A shallow site made largely of helical alanines and leucines gives a binder little to grip: it must cover nonpolar surface closely while accommodating the arginine, histidine and asparagine side chains nearby and the backbone of an adjoining strand. Such a site, on a barstar (barnase inhibitor) domain-containing protein from Actinomycetes, was the target for a ranked series of nanobody variants. All structures and outcomes described here were model predictions, and none was measured experimentally.

Target sequence: MSAQTRWAVRAIYDQVAAPDWAAPNLDGLADVLRDLSWLPEHPALITLPDLSGLPAEDRAALLHVLATAVNESIDSPRPVRIHGHDHG

Starting nanobody: EVQLVESGGGLVQPGGSLTLSCAASGFTISDYYLAWYRQAPGKKRELVAGIDTLGTPNYMDSVKGRFTISRDNAKNSVYLQMNSLRAEDTAVYYCAALNFVEVGEPNYWGQGTLVTVSS

Predicted starting complex, target first:
Amino acid sequence: MSAQTRWAVRAIYDQVAAPDWAAPNLDGLADVLRDLSWLPEHPALITLPDLSGLPAEDRAALLHVLATAVNESIDSPRPVRIHGHDHG
Amino acid sequence: EVQLVESGGGLVQPGGSLTLSCAASGFTISDYYLAWYRQAPGKKRELVAGIDTLGTPNYMDSVKGRFTISRDNAKNSVYLQMNSLRAEDTAVYYCAALNFVEVGEPNYWGQGTLVTVSS
């Protein structure tokens, strides 16, 4: 996993106040987004970090984790919602 | 009107193959992350496969090596080739288009196509 990917994971962790022990990798991100029990019961809005520097495989895997989290949380007290930036 | 319409579902025996198709109308898929989700009765909907705007696919572990997602931007369509089907693959399959640039807008879902894997 690239350094750029690790930084993208950490940028998401900062937004959800991830615990200090959360692994800075995609498996850790998936686990964090499946939990969120330390947050109040309302939507967890995540601003998508800039992904333009990620290797193609890492970008695809990260987006898969995010799409999974959105779907799994839809009926949860803390629905995950992703807000992106323009790529231009 | 924006629509995603799935087709290709049906009854197939274990070990068999199916190709699902999803045609988009009312918008152009080129800027969208495209995904196939599935939901079995009494189960949560799960992400099966996704393909990003660069054409890079990703799969859930249990389907990796058996399923292939592809996109054809010229035909405004996304496909799921399902091989080596198992009973556990029985579900309604949904096509989805997600624009991570503007979350909550616009995310599009199809109405689903049933796949039944049974002997």

Numbering is sequential along each chain and follows no antibody scheme. Residues belong to the nanobody unless identified as the target's. Each variant was compared with the parent sequence, the best design up to that round.

## Round 1: N58W

N58, in CDR2, lay against target A60 and H64. The N58W mutation was predicted to lose affinity. The tryptophan met target L63 and A67 instead, suggesting that the bulky indole could not settle where the asparagine had sat.

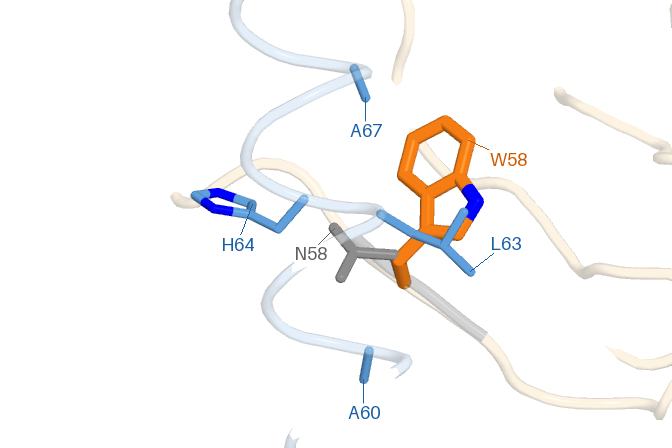
N58W near target A60, L63, H64 and A67, with the parent laid onto the new pose (old side chain gray, new orange, target residues blue). Here and below, any dashes link polar atoms that lie close in one sampled model; the text goes by what most predictions agree on, which may be fewer bonds.

## Round 2: F100Y

F100, in CDR3, rested on target I82 and made a backbone hydrogen bond with target G84. Modelled binding of F100Y showed a large loss relative to the parent sequence. No reliable pose emerged; the added hydroxyl may have been costly to bury among nonpolar side chains.

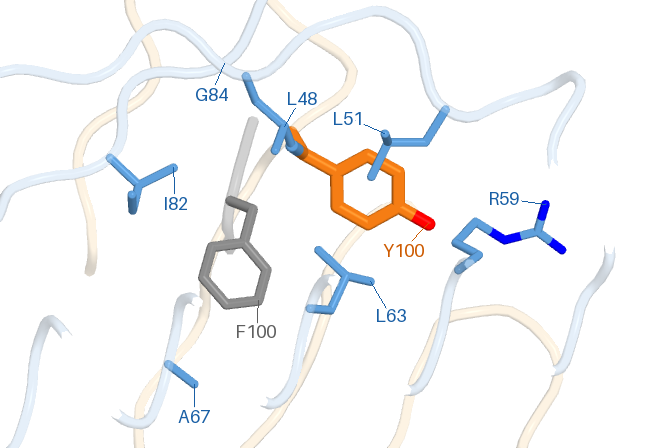
F100Y with target L48, L63, I82 and G84.

## Round 3: T56S

T56, in CDR2, contacted target A56 and A60. Set against the parent sequence, T56S was a weaker predicted binder. Its placement was uncertain, but the missing methyl group plausibly left these alanines less well covered.

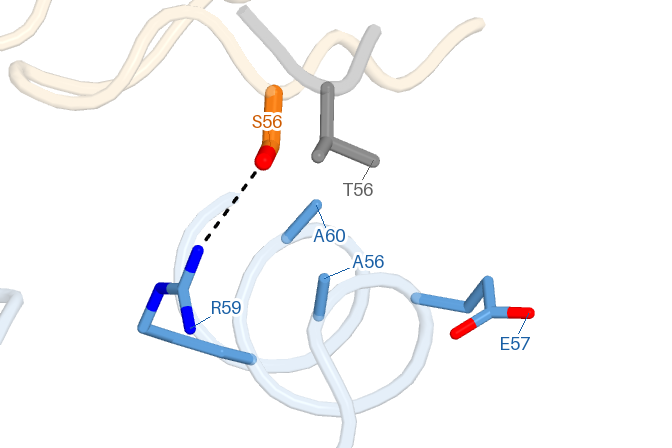
T56S with target A56, E57, R59 and A60.

## Round 4: Y33D+V101Q

Y33, in CDR1, leaned on target L63, while V101, in CDR3, grazed target G84, H85 and H87. The pair made no real difference to predicted affinity and was not kept. In a different pose, D33 had no steady partner and Q101 reached target R6. Given that rearrangement, parity did not show that Y33 was dispensable in the original pose.

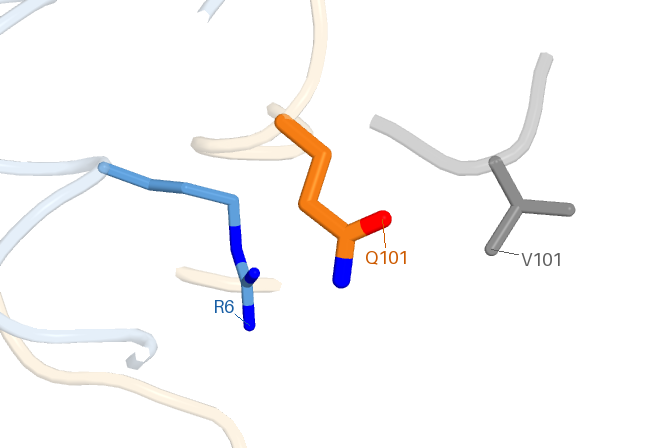
V101Q beside target R6, with the parent laid onto the new pose.

## Round 5: T56V+F100Y

These mutations altered T56, over target A56 and A60, and F100, next to target I82 and G84. The computed result was a large loss of binding. The complex was poorly defined, and since F100Y alone had been similarly damaging, little could be inferred about the valine.

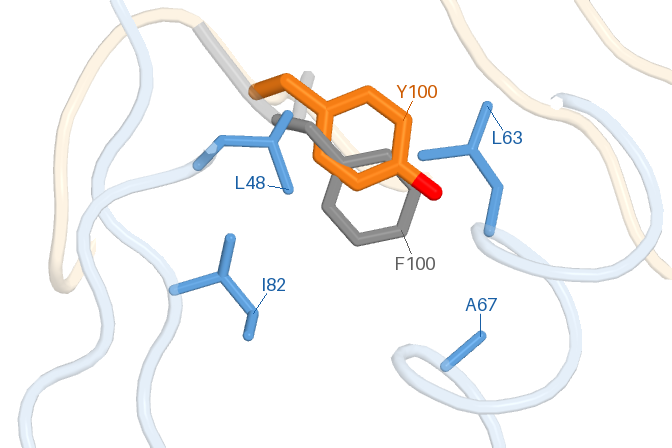
F100Y with target L48, L63, A67 and I82.

## Round 6: L54I+F100R

L54, in CDR2, only brushed target R59, whereas F100 engaged target I82 and G84. L54I+F100R was predicted to be a far weaker binder than the parent sequence. It adopted no convincing pose. Placing a charge in the nonpolar surroundings of F100 was the likelier cause, although the mutations were not separated.

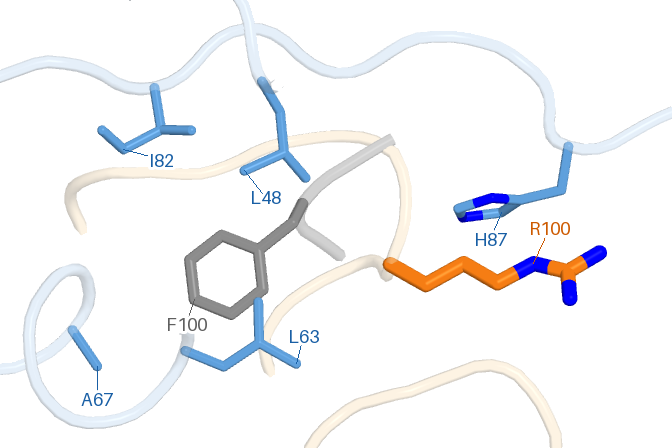
F100R laid onto the parent pose, near target L48, L63, I82 and H87.

## Round 7: Y33A

Y33A removed the ring that covered target L63. The prediction was a steep drop in affinity. The variant could not be placed reliably, presumably because a methyl group was too short to maintain that contact.

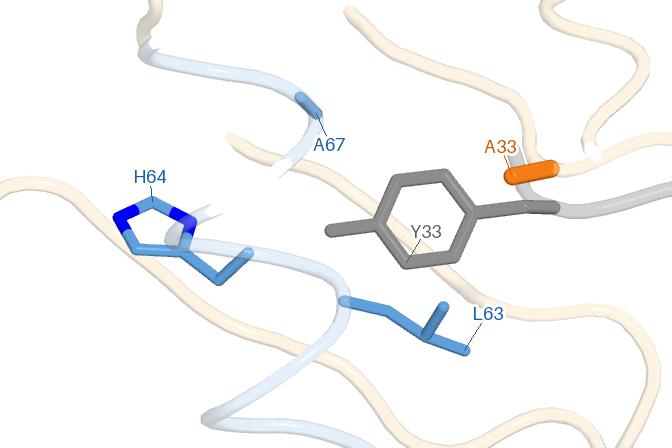
Y33A with target L63, H64 and A67.

## Round 8: Y59L

Y59, in CDR2, made only glancing contact with target H64. Modelled binding of Y59L showed a gain, and the mutation entered the parent sequence. Leucine touched that histidine just as lightly, so the contacts did not explain the improvement.

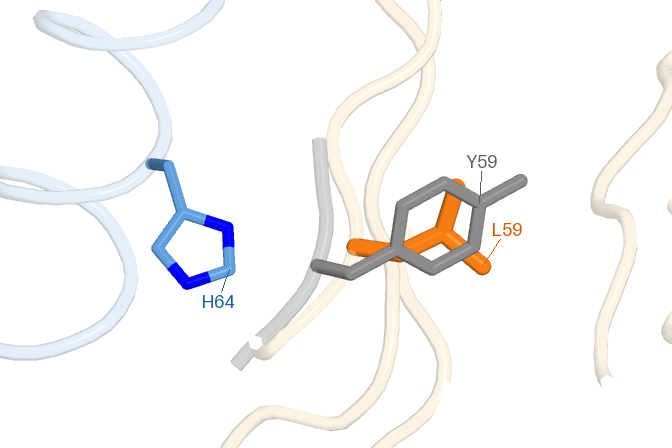
Y59L beside target H64.

## Round 9: L98W

L98, in CDR3, sat against target A67. L98W was a stronger predicted binder than the parent sequence and was carried forward. The indole spanned target A67, V70 and I82, while the pose shifted and framework Y37 lost a hydrogen bond to the backbone of target A67. Broader nonpolar coverage across helix and strand probably outweighed that loss.

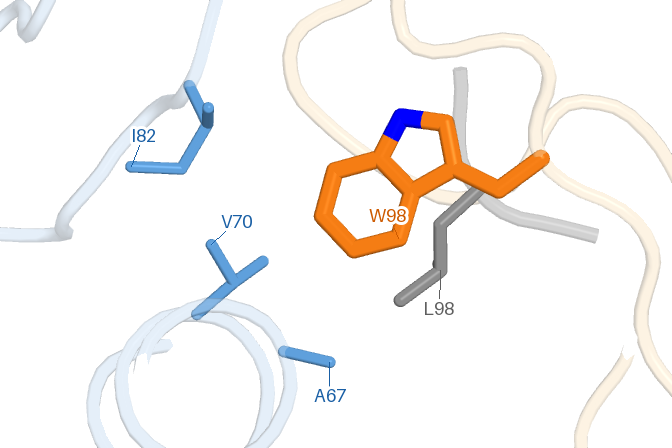
L98W with target A67, V70 and I82.

## Round 10: N58W

In the updated parent sequence, N58 contacted target A60 and A61 and both touched and hydrogen-bonded to target H64. Here N58W was predicted to reduce affinity sharply. No dependable pose resulted; the indole likely sacrificed the hydrogen bond without achieving a compensating fit.

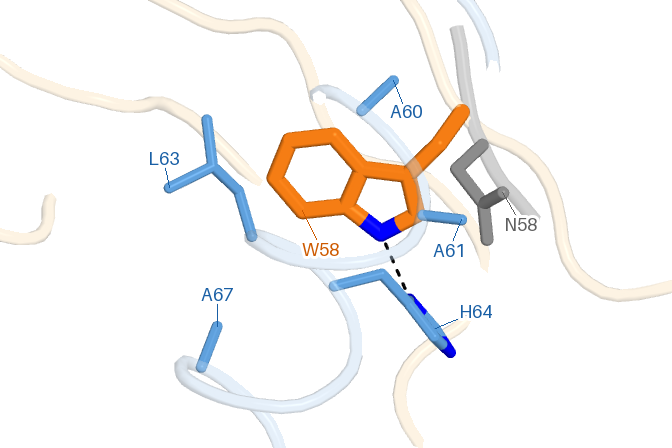
N58W with target A60, A61, L63, H64 and A67.

## Round 11: N58F

N58F offered a smaller ring to the asparagine's partners, target A60, A61 and H64. Computed binding fell far below that of the parent sequence. The binding mode was unresolved, suggesting that phenylalanine could not replace the amide in this sequence context.

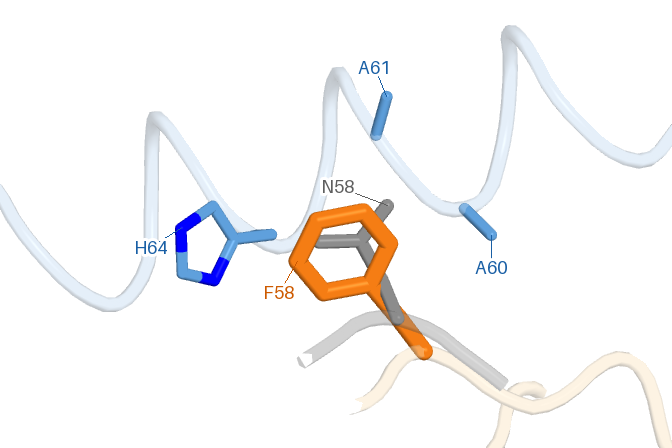
N58F with target A60, A61 and H64.

## Round 12: T56V

T56V exchanged a hydroxyl for a methyl beside target A56 and A60. The variant was predicted to bind about as well as the parent sequence, which was retained. V56 contacted target E57 and A60, and D52 gained contact with that alanine. Meanwhile, L54 left target R59, and N58 lost its contact with target A60 and its hydrogen bond to target H64. Considered alongside T56S, this suggested that branched shape mattered more than the hydroxyl.

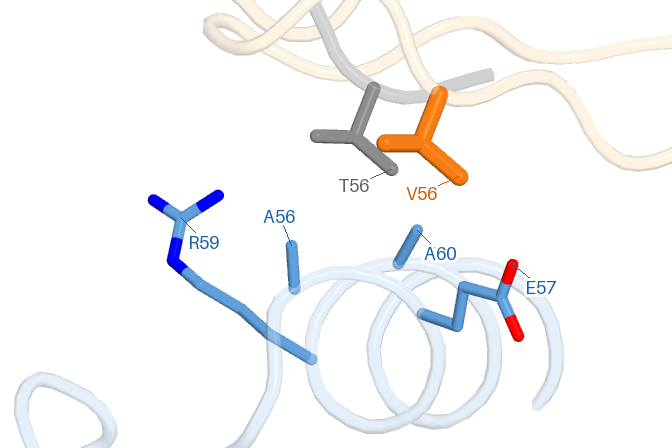
T56V with target A56, E57, R59 and A60.

## Round 13: D52E+V101T

D52, in CDR2, formed a salt bridge with target R59, and V101 touched target D86. A large loss of affinity was predicted for the pair. E52 kept the bridge and reached target A60, but T101 only skimmed target H83 and G84, and L54 lost contact with target R59. The longer acid may have disturbed the local fit, though either mutation could have been responsible.

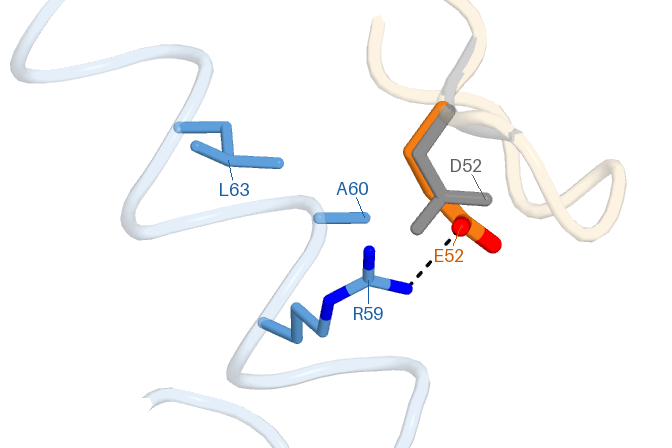
D52E with target R59, A60 and L63.

## Round 14: D52N+F100V

D52 paired with target R59, while F100 now nestled among target L48, L63 and I82 and kept its backbone bond to target G84. Modelled binding of the double variant dropped severely. No trustworthy pose remained. Neutralizing the acid and shrinking the hydrophobic side chain could each have contributed.

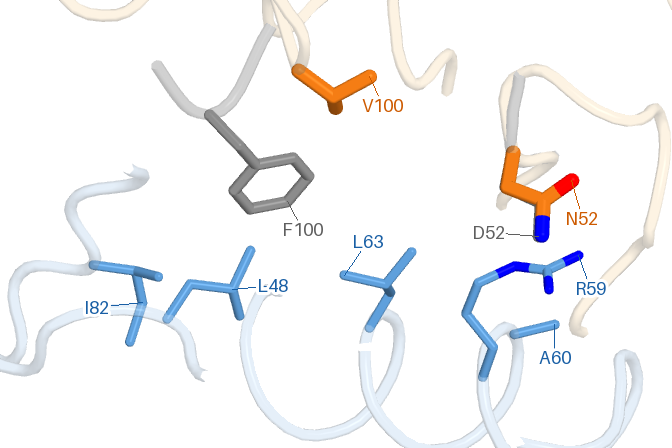
D52N+F100V laid onto the parent pose, near target L48, R59, L63 and I82.

## Round 15: N58V

N58V replaced the amide facing target A60, A61 and H64 with a branched hydrocarbon. Against the parent sequence, it was a much weaker predicted binder. Its orientation was undetermined; valine probably offered too little surface to repay the lost hydrogen bond.

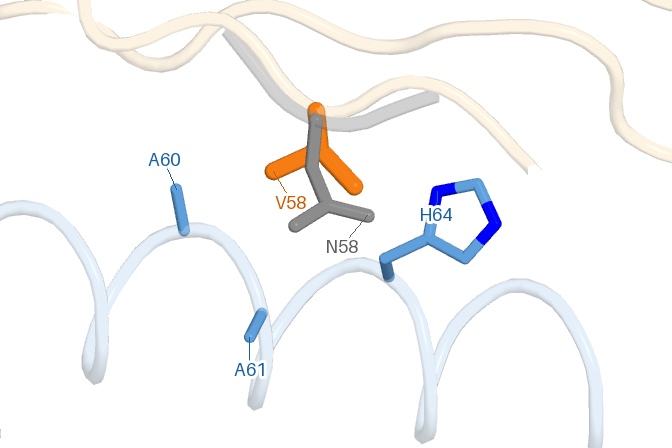
N58V laid onto the parent pose, near target A60, A61 and H64.

## Round 16: Y33N

Y33N substituted a short amide for the ring on target L63. Predicted affinity declined steeply. As with alanine, no clear pose formed, consistent with a need for a large packing surface here.

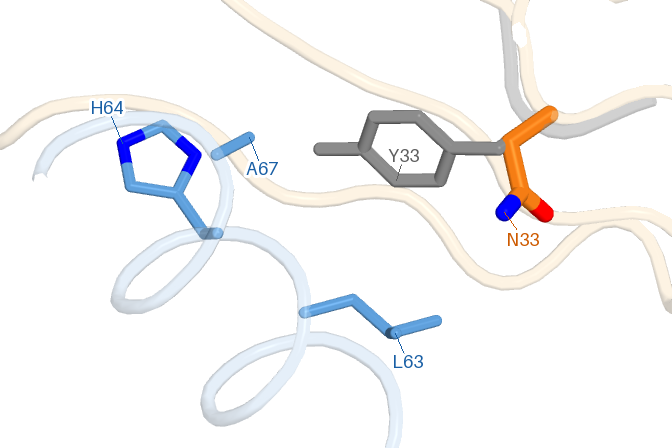
Y33N laid onto the parent pose, near target L63, H64 and A67.

## Round 17: G50T+N58F

G50, in CDR2, scarcely reached target H64, while N58 hydrogen-bonded to it and contacted target A60 and A61. Computed binding showed a gain, and both mutations joined the parent sequence. F58 covered target A60, A61 and H64, with T50 still at the margin. V103 gained packing and a backbone hydrogen bond with target I82, and E105 met target V70. In exchange, L54, W98 and F100 lost contact with target R59, V70 and I82, respectively.

Because N58F alone had fared far worse in the same parent sequence, threonine apparently made the ring acceptable, perhaps by supporting it or adjusting CDR2. G50T was not examined alone.

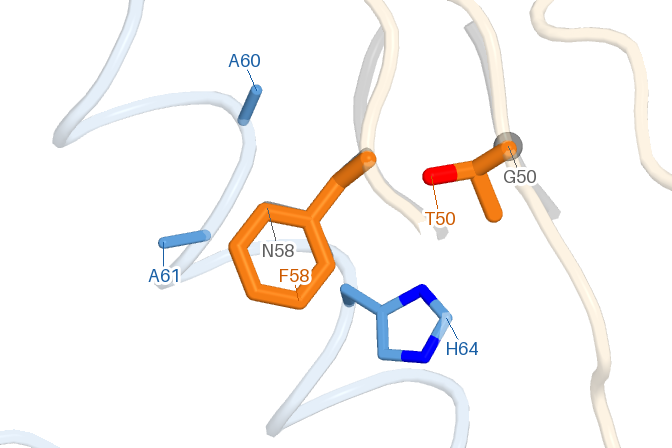
G50T+N58F with target A60, A61 and H64.

## Round 18: L59Y+V103Y

L59 lightly touched target H64, and V103, in CDR3, held target I82 through packing and a backbone bond. L59Y+V103Y was a weaker predicted binder and was set aside. Y59 remained peripheral, while Y103 contacted target L45, R81, I82 and H83 and hydrogen-bonded to target T47. W98 regained target V70, and both W98 and F100 met target I82, but F100 left target L63 and E105 left target V70.

The backbone bonds from positions 101 and 103 to target G84 and I82 also disappeared. Lost strand pairing may have outweighed the added packing, although reversing the favorable Y59L could also have explained the decline.

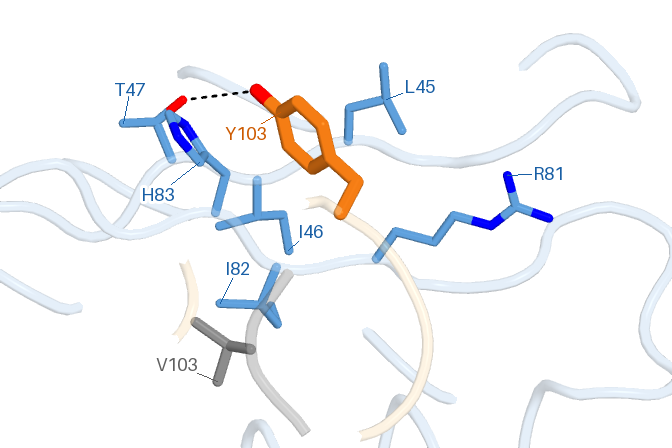
V103Y near target L45, T47, R81, I82 and H83, with the parent laid onto the new pose.

## Final design and site preferences

The best design, from round 17, carried G50T+N58F+Y59L+L98W. It ranked far above the start, with a confidently predicted interface.

Final nanobody: EVQLVESGGGLVQPGGSLTLSCAASGFTISDYYLAWYRQAPGKKRELVATIDTLGTPFLMDSVKGRFTISRDNAKNSVYLQMNSLRAEDTAVYYCAAWNFVEVGEPNYWGQGTLVTVSS

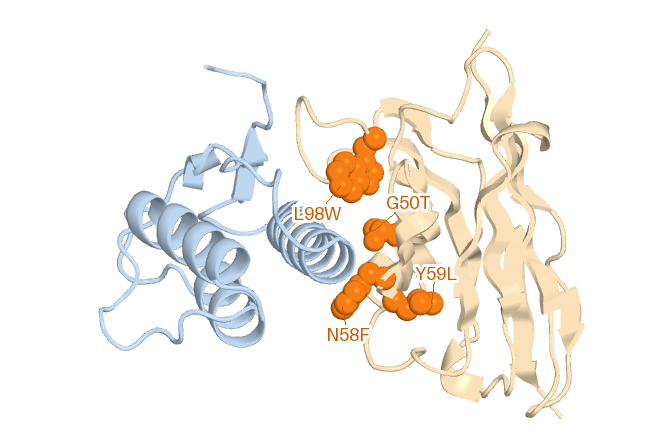
The final complex, with the target pale blue, the nanobody pale orange and side chains differing from the start as orange spheres.

The predictions favored aromatic coverage of the target helix: Y33 on target L63, F100 between target L48 and L63, W98 on target A67, and F58, when accompanied by T50, over target A60, A61 and H64. Framework L47 added contact with target H64 and A67. Position 56 suited a small branched residue, and position 59 favored leucine over tyrosine.

Polar contacts flanked this patch. D52 paired with target R59, Y37 and R45 engaged target N71, E102 bonded to target H83, and E105 paired with target R81. V101 and V103 made backbone bonds to target G84 and I82.

The predictions disfavored small residues at position 33 in this pose, a hydroxyl on F100, serine at 56, and tryptophan, phenylalanine or valine introduced alone at 58. Less certainly, because the evidence came from paired mutations, they argued against altering D52, charging or shrinking F100, and enlarging V103 at the expense of backbone pairing.